The target is a DUF1059 domain-containing protein from Archaea.

Target sequence: MFYISCTYKIMATFLYKCRDVGYDCGFEFSAHSRDDLMPRIRIHSRYAHNIYEMTDEMKKKVEEAIKQID

Starting antibody Fv, numbered sequentially along each chain (H: heavy, L: light, target residues unprefixed): VH: EVQLVQSGAEVKKPGESLKISCKGSGYTFTDYQIGWVRQMPGKGLEWMGMINPRSSIIYYSEKFKVQVTISADKSISTAYLQWSSLKASDTAMYYCARLSLWPYGAYDYWGQGTLVTVSS VL: DIVMTQTPLSLSVTPGQPASISCRSSQSLVDSDGDIFLHWYLQKPGQSPQLLIYEASNRASGVPDRFSGSGSGTDFTLKISRVEAEDVGVYYCMQNLRKSSTFGQGTKVEIK

Predicted starting complex, target first:
Amino acid sequence: MFYISCTYKIMATFLYKCRDVGYDCGFEFSAHSRDDLMPRIRIHSRYAHNIYEMTDEMKKKVEEAIKQID
Amino acid sequence: EVQLVQSGAEVKKPGESLKISCKGSGYTFTDYQIGWVRQMPGKGLEWMGMINPRSSIIYYSEKFKVQVTISADKSISTAYLQWSSLKASDTAMYYCARLSLWPYGAYDYWGQGTLVTVSS
Amino acid sequence: DIVMTQTPLSLSVTPGQPASISCRSSQSLVDSDGDIFLHWYLQKPGQSPQLLIYEASNRASGVPDRFSGSGSGTDFTLKISRVEAEDVGVYYCMQNLRKSSTFGQGTKVEIK
């Protein structure tokens, strides 16, 4: 039912590992878009690491750490 | 299975000290914050504060910040709530709860509660 | 502190009828990134609280679809489309926008 489209699309997978931005933290998150991944990263940073406002430096580290893995 | 198991009920007199505990199991304790919530008899829930066991950073409600001490011992996966001098008005049920990291931050697992009775 | 105000404080509902609970905050619970910091909890008689709805509108695991949440900014609503006997208890909204959290006063739901 969901696949009634005439167009086949390749879904991307984006992966974030909290360890890759320098935390001793085993959490990993994946999503089909960066936009879906970012809310998860923000909430995780807030409650796992007490970061309620990301600095510009942190935002850059997070963006650089997100990898497309498909 | 995630569980938060609290220490047993307490009957105390005004002026005595008390430390109650909340032991987490079935998950990595240092990955999640633990919050404390008071419920006075017949009353609603009141958020008291929370601790990040990894960093030892503590946030208190303004109402409770000079009344209680929140702490944790990560080596035994346990959070604590402590009074140096109990008052009759401290008679209440006290809950601990784990602050979820996924999908979004809310208290997803709760302890069974510790009833503290302070006889005046 | 952000003040959370629930209305009504008490509901008496015939089984099978809908119920609606309002929660109003003294400031917006939506941050600059669009994240919503409003959650609903249910405390059944004699039990610990349990998470019902997170971020205004998402049901927690195992929560029946007769429960729904809505709202944004300062005004939020929890609805039960058909109240059942097991839904009896006290419903709380809670905000955690910043470093401290606040519960509403609670809404007691009973069967009449």

All structures and outcomes here are computed predictions, not experimental measurements.

The first candidate puts phenylalanine in place of L:Leu97, whose backbone hydrogen-bonds to the target's Arg46. The predicted grip on the target loosens. The backbone bond survives, so the contacts do not explain the loss, and the starting design remains the running best.

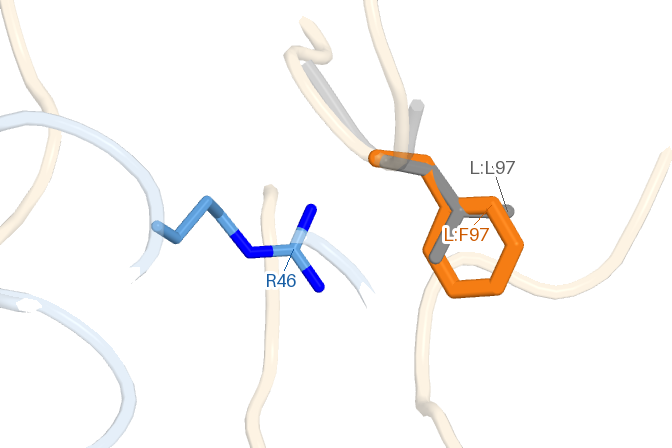
Phenylalanine (orange) in place of L:Leu97 (gray), with target Arg46 (blue). Only one of the repeated predictions is pictured each time, with dashes for its possible hydrogen bonds; some don't hold up in repeat predictions, and the text doesn't count them.

Next comes glutamate in place of H:Asp31, which rests against Phe27. In a word, the predicted effect is neutral. Glutamate only grazes the ring, suggesting that this contact contributes little. The swap is not kept.

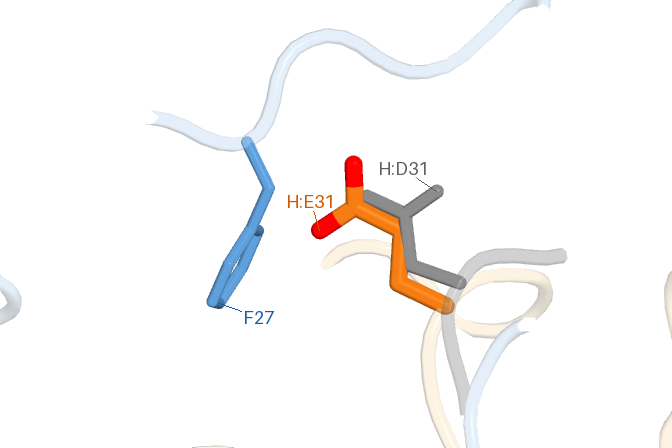
Glutamate in place of H:Asp31, with target Phe27.

Valine goes in place of H:Gly105, a CDR-H3 residue in faint contact with Ile43 and Tyr47. With this swap, the binder is expected to bind far worse. It can no longer be placed on the target with confidence. The loop may need glycine's small size or backbone freedom, and glycine stays.

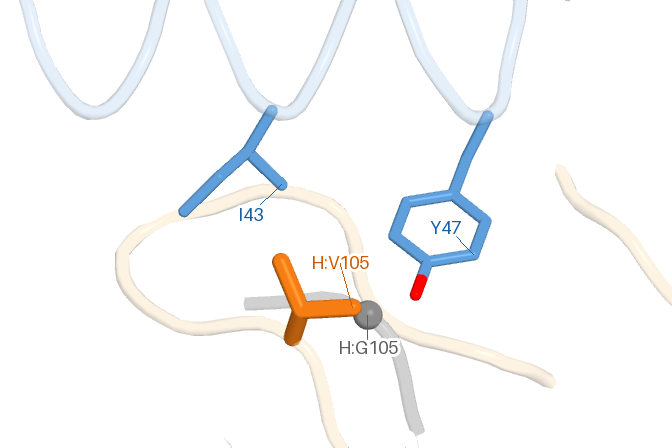
Valine in place of H:Gly105, with target Ile43 and Tyr47.

Another candidate has isoleucine in place of H:Leu99, which lies against Tyr47. The modelled grip neither tightens nor loosens. Isoleucine meets the same ring, H:Gln33 now leans on it too, and L:Asp33 gains a salt bridge to Lys59. Either aliphatic isomer seems to serve, and leucine is retained.

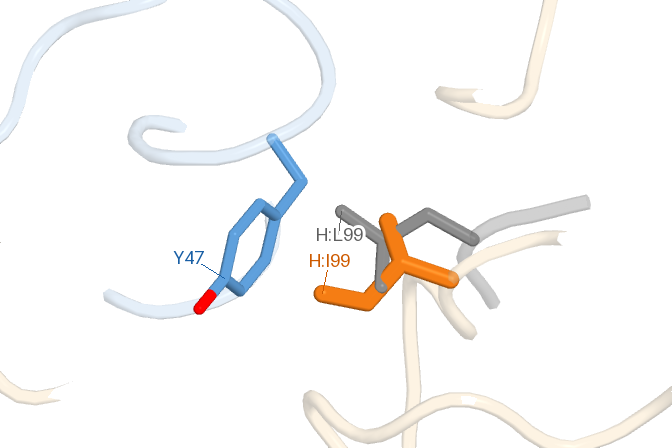
Isoleucine in place of H:Leu99, with target Tyr47.

Methionine is tried in place of H:Asp31, the neighbor of Phe27. The computed verdict is neutral. Methionine merely brushes Cys25, apparently finding nowhere to bury its nonpolar side chain. The running best is unchanged.

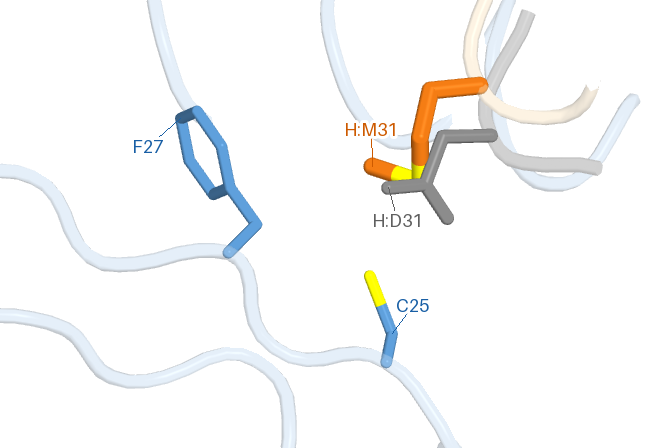
Methionine in place of H:Asp31, with target Cys25 and Phe27.

In CDR-H3, methionine goes in place of H:Tyr104, which skims Pro39 and Ile43. The binder is predicted to bind about equally well. Only a faint contact with Ile43 remains, so the aromatic ring probably adds little to the interface. The swap is set aside.

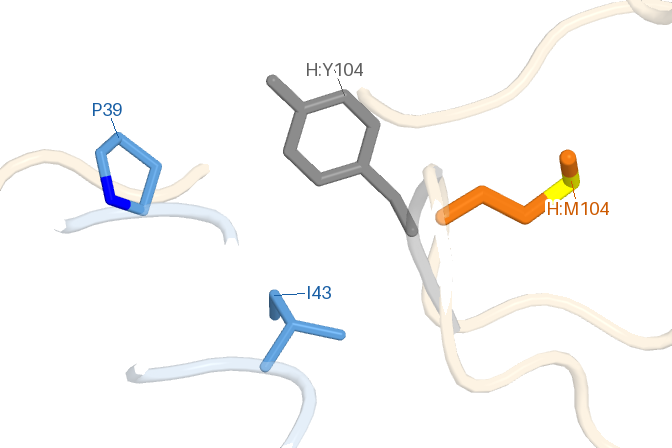
Methionine in place of H:Tyr104, with target Pro39 and Ile43.

Lysine in place of H:Asp31 reverses the charge beside Phe27. The predicted grip is about the same. Lysine makes no lasting target contact, and aspartate stays. With acidic, nonpolar and basic replacements all faring alike, this position looks peripheral.

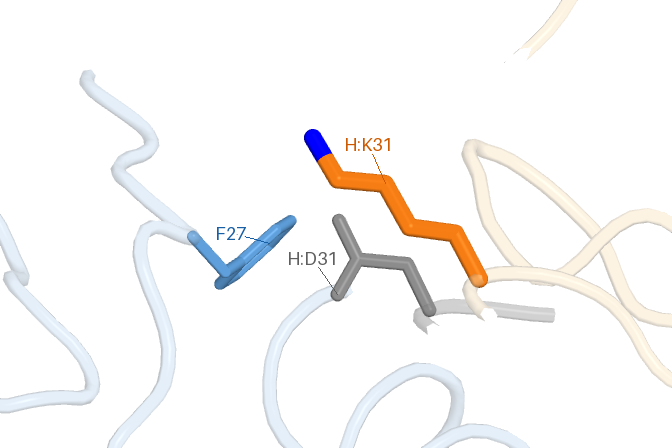
Lysine in place of H:Asp31, with target Phe27.

Phenylalanine in place of H:Tyr59 removes the hydroxyl from a ring that sits against Tyr52. In a word, the prediction is worse. The ring contact persists, H:Leu101 reaches His44, and L:Asp33 pairs with Lys59, none of which explains the decline. The hydroxyl may suit the polar surroundings near Asn50. Tyrosine is retained.

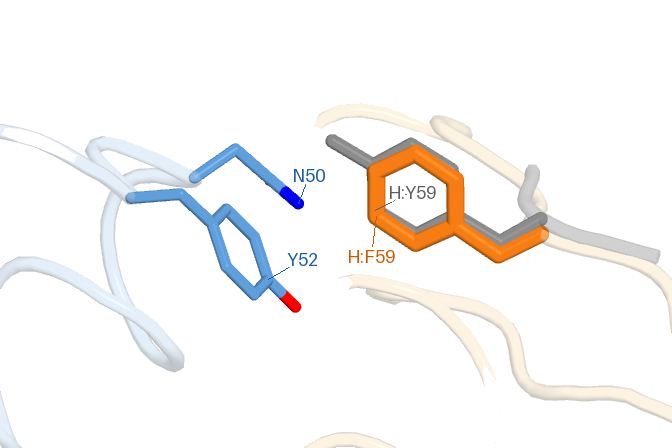
Phenylalanine in place of H:Tyr59, with target Asn50 and Tyr52.

The next candidate carries isoleucine in place of L:Lys99, which also touches Tyr52. If this swap is made, binding is expected to worsen. Isoleucine still meets Tyr52, while Arg40 gains a hydrogen bond to the H:Pro103 backbone and a salt bridge to L:Glu55, and L:Asp33 pairs with Lys59. These additions leave the loss unexplained and show that more contacts need not mean a better design. Lysine stays.

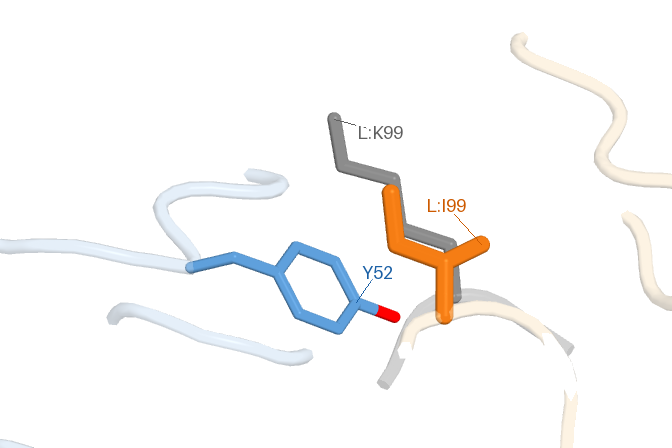
Isoleucine in place of L:Lys99, with target Tyr52.

In CDR-H2, tyrosine goes in place of H:Ile57, which nestles against Asn50. The modelled grip loosens. Tyrosine hardly reaches Asn50, both H:Asn52 and H:Ser55 lose their hydrogen bonds to that residue, and H:Tyr59 parts from Tyr52, although H:Gln33 settles against Tyr47. The larger ring probably disturbs a closely fitted polar network, and the swap is dropped.

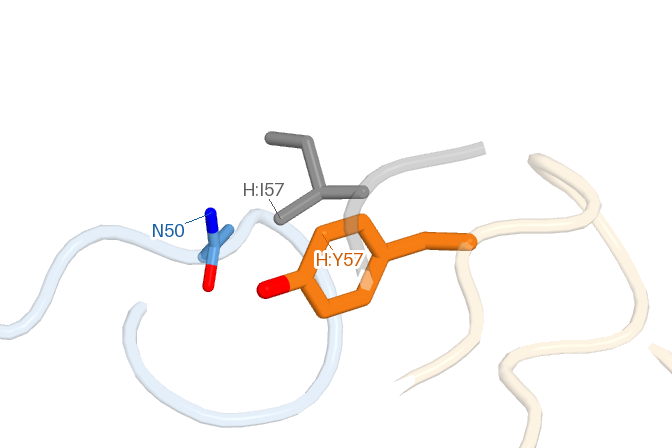
Tyrosine in place of H:Ile57, with target Asn50.

Tryptophan is tried in place of H:Gln33, which hydrogen-bonds to the Tyr47 backbone. The computed effect is best summed up as neutral. Tryptophan keeps that bond and also lies against Tyr47, but H:Asn52 loses its bonds to Asn50 and the Ala48 backbone, and H:Ser55 loses its bond to Asn50. Gain and loss plausibly cancel. The starting design is still the running best.

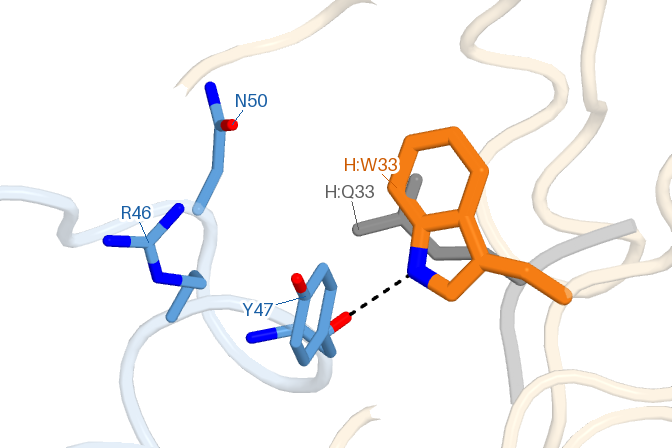
Tryptophan in place of H:Gln33, with target Arg46, Tyr47 and Asn50.

Aspartate goes in place of H:Leu101, a CDR-H3 residue touching Phe27, Tyr47 and Ala48. With this swap, the binder is predicted to bind better. Aspartate fits against Ile43, His44 and Tyr47 and hydrogen-bonds to His44, while H:Asp31 loses its contact with Phe27. A smaller side chain may let the loop engage this target helix more closely, helped by the new bond. This candidate becomes the running best.

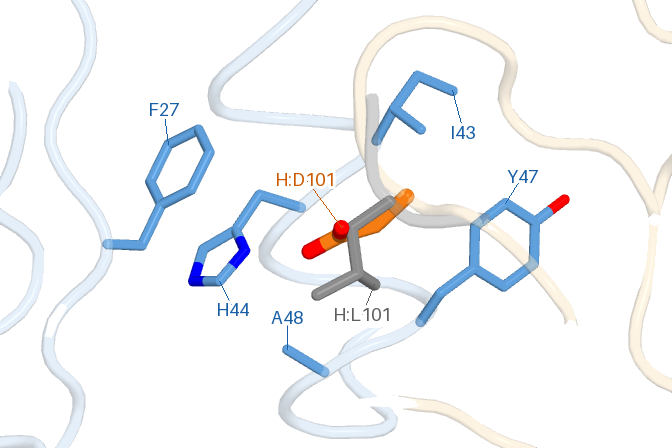
Aspartate in place of H:Leu101, with target Phe27, Ile43, His44, Tyr47 and Ala48.

On that background, tyrosine goes in place of H:Leu99, which abuts Tyr47. The predicted grip loosens sharply. The new ring still meets Tyr47, as does H:Gln33, and H:Arg54 gains a hydrogen bond to the Asp24 backbone, but H:Asp101 comes away from Tyr47. Since isoleucine is tolerated here in the starting design, the likely trouble is aromatic bulk crowding the loop. Leucine stays.

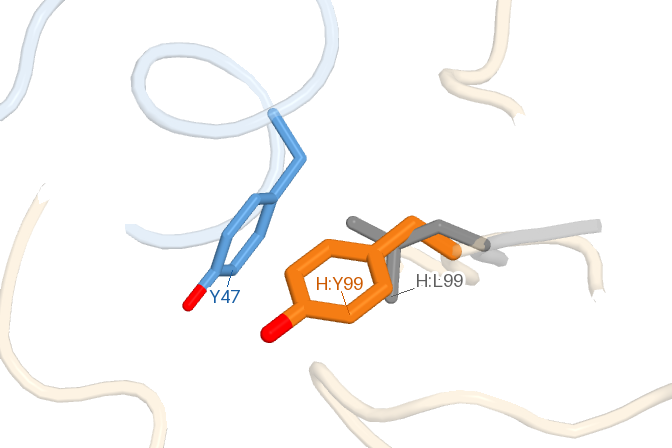
Tyrosine in place of H:Leu99, with target Tyr47.

Another candidate has glutamate in place of L:Asp33, which lies alongside Arg42 and forms a salt bridge with it. The binder is expected to bind about equally well. Glutamate keeps both interactions and adds a salt bridge to Lys59. The negative charge probably matters more than the extra reach, and the swap is not carried forward.

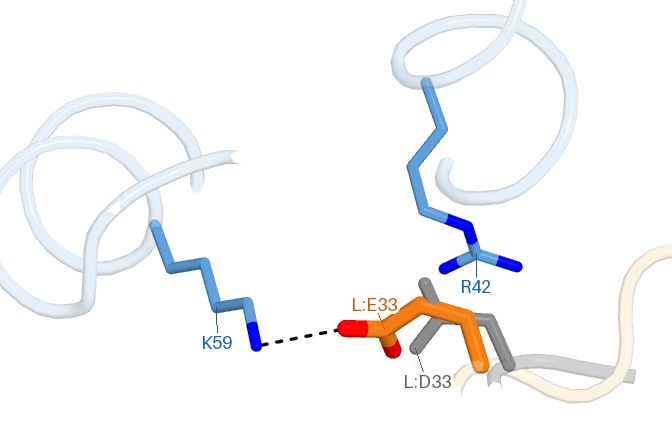
Glutamate in place of L:Asp33, with target Arg42 and Lys59.

Valine goes in place of H:Asp101, which touches Ile43, His44 and Tyr47 and hydrogen-bonds to His44. In a word, the prediction is better. Valine sits among Phe27, His44, Tyr47 and Ala48 and bonds to His44 through its own backbone. H:Asp31 and H:Tyr32 gain contact with Phe27, and the L:Asn96 backbone bonds to Tyr47. This compact side chain seems to recover leucine's nonpolar contacts while keeping His44 engaged. The candidate becomes the running best.

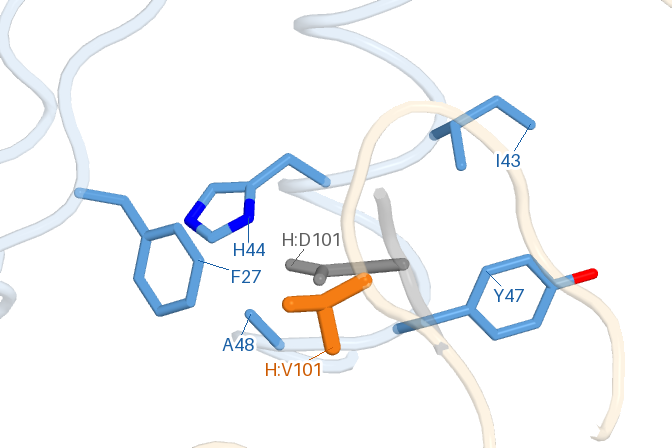
Valine in place of H:Asp101, with target Phe27, Ile43, His44, Tyr47 and Ala48.

Aspartate is tried in place of H:Pro103, which lightly brushes Arg40 and Ile43. The modelled grip loosens. Aspartate forms a salt bridge with Arg40, but H:Val101 no longer rests against His44, and L:Asp33 loses its salt bridge to Arg42. Proline's rigidity may hold the loop in a shape worth more than the new charge pair. Proline stays.

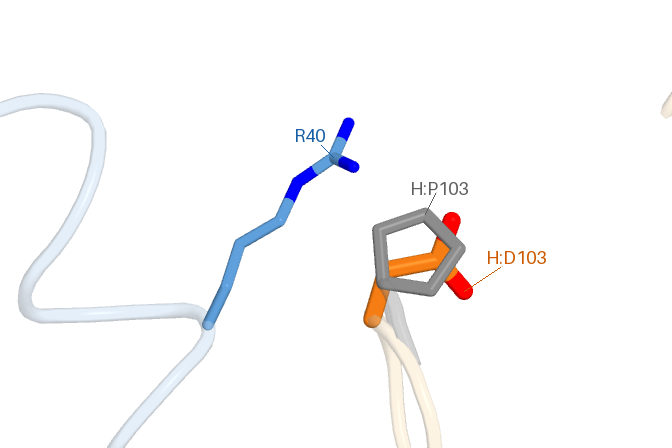
Aspartate in place of H:Pro103, with target Arg40.

The overall best design differs from the start only by valine in place of H:Leu101. It is predicted to bind far better than the start, with moderate confidence in the modelled interface.

Final sequence: VH: EVQLVQSGAEVKKPGESLKISCKGSGYTFTDYQIGWVRQMPGKGLEWMGMINPRSSIIYYSEKFKVQVTISADKSISTAYLQWSSLKASDTAMYYCARLSVWPYGAYDYWGQGTLVTVSS VL: DIVMTQTPLSLSVTPGQPASISCRSSQSLVDSDGDIFLHWYLQKPGQSPQLLIYEASNRASGVPDRFSGSGSGTDFTLKISRVEAEDVGVYYCMQNLRKSSTFGQGTKVEIK

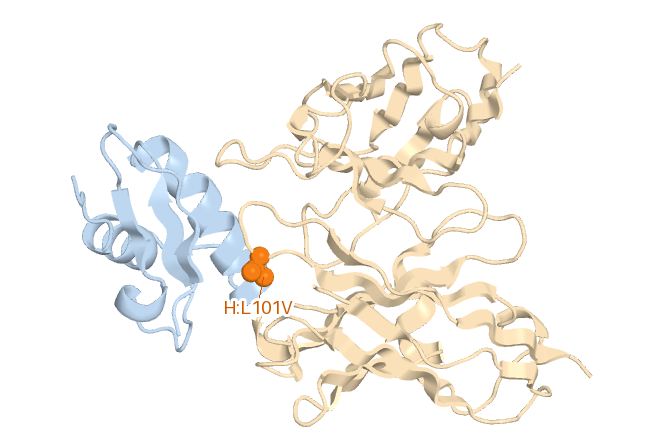
The whole final complex, with the target pale blue, the binder pale orange and valine in place of H:Leu101 shown as orange spheres.

The predictions favor a binder that fits closely around the target's helical stretch from Arg42 to Ala48. The gains come from H:101, where compact, nonpolar valine does best of the residues tried, ahead of aspartate and then leucine. Around Tyr47, the models favor a medium aliphatic side chain at H:99, with hydrogen bonds from H:Gln33 and L:Asn96. Acidic side chains at L:33 and L:35 pair with Arg42, while L:Phe37 covers Ile43 and Arg46. The target loop bearing Asn50 and Tyr52 is held by hydrogen bonds from H:Asn52, H:Ser55 and H:Tyr59, together with close contacts from H:Ile57 and L:Lys99. H:31 and H:104 tolerate the swaps tried but gain nothing from them.

The predictions weigh most heavily against added bulk at H:Gly105 and H:Leu99. They also disfavor aromatic rings at H:57 and L:97, loss of the H:Tyr59 hydroxyl, isoleucine at L:99, and trading H:Pro103 for a salt bridge at the expense of existing contacts.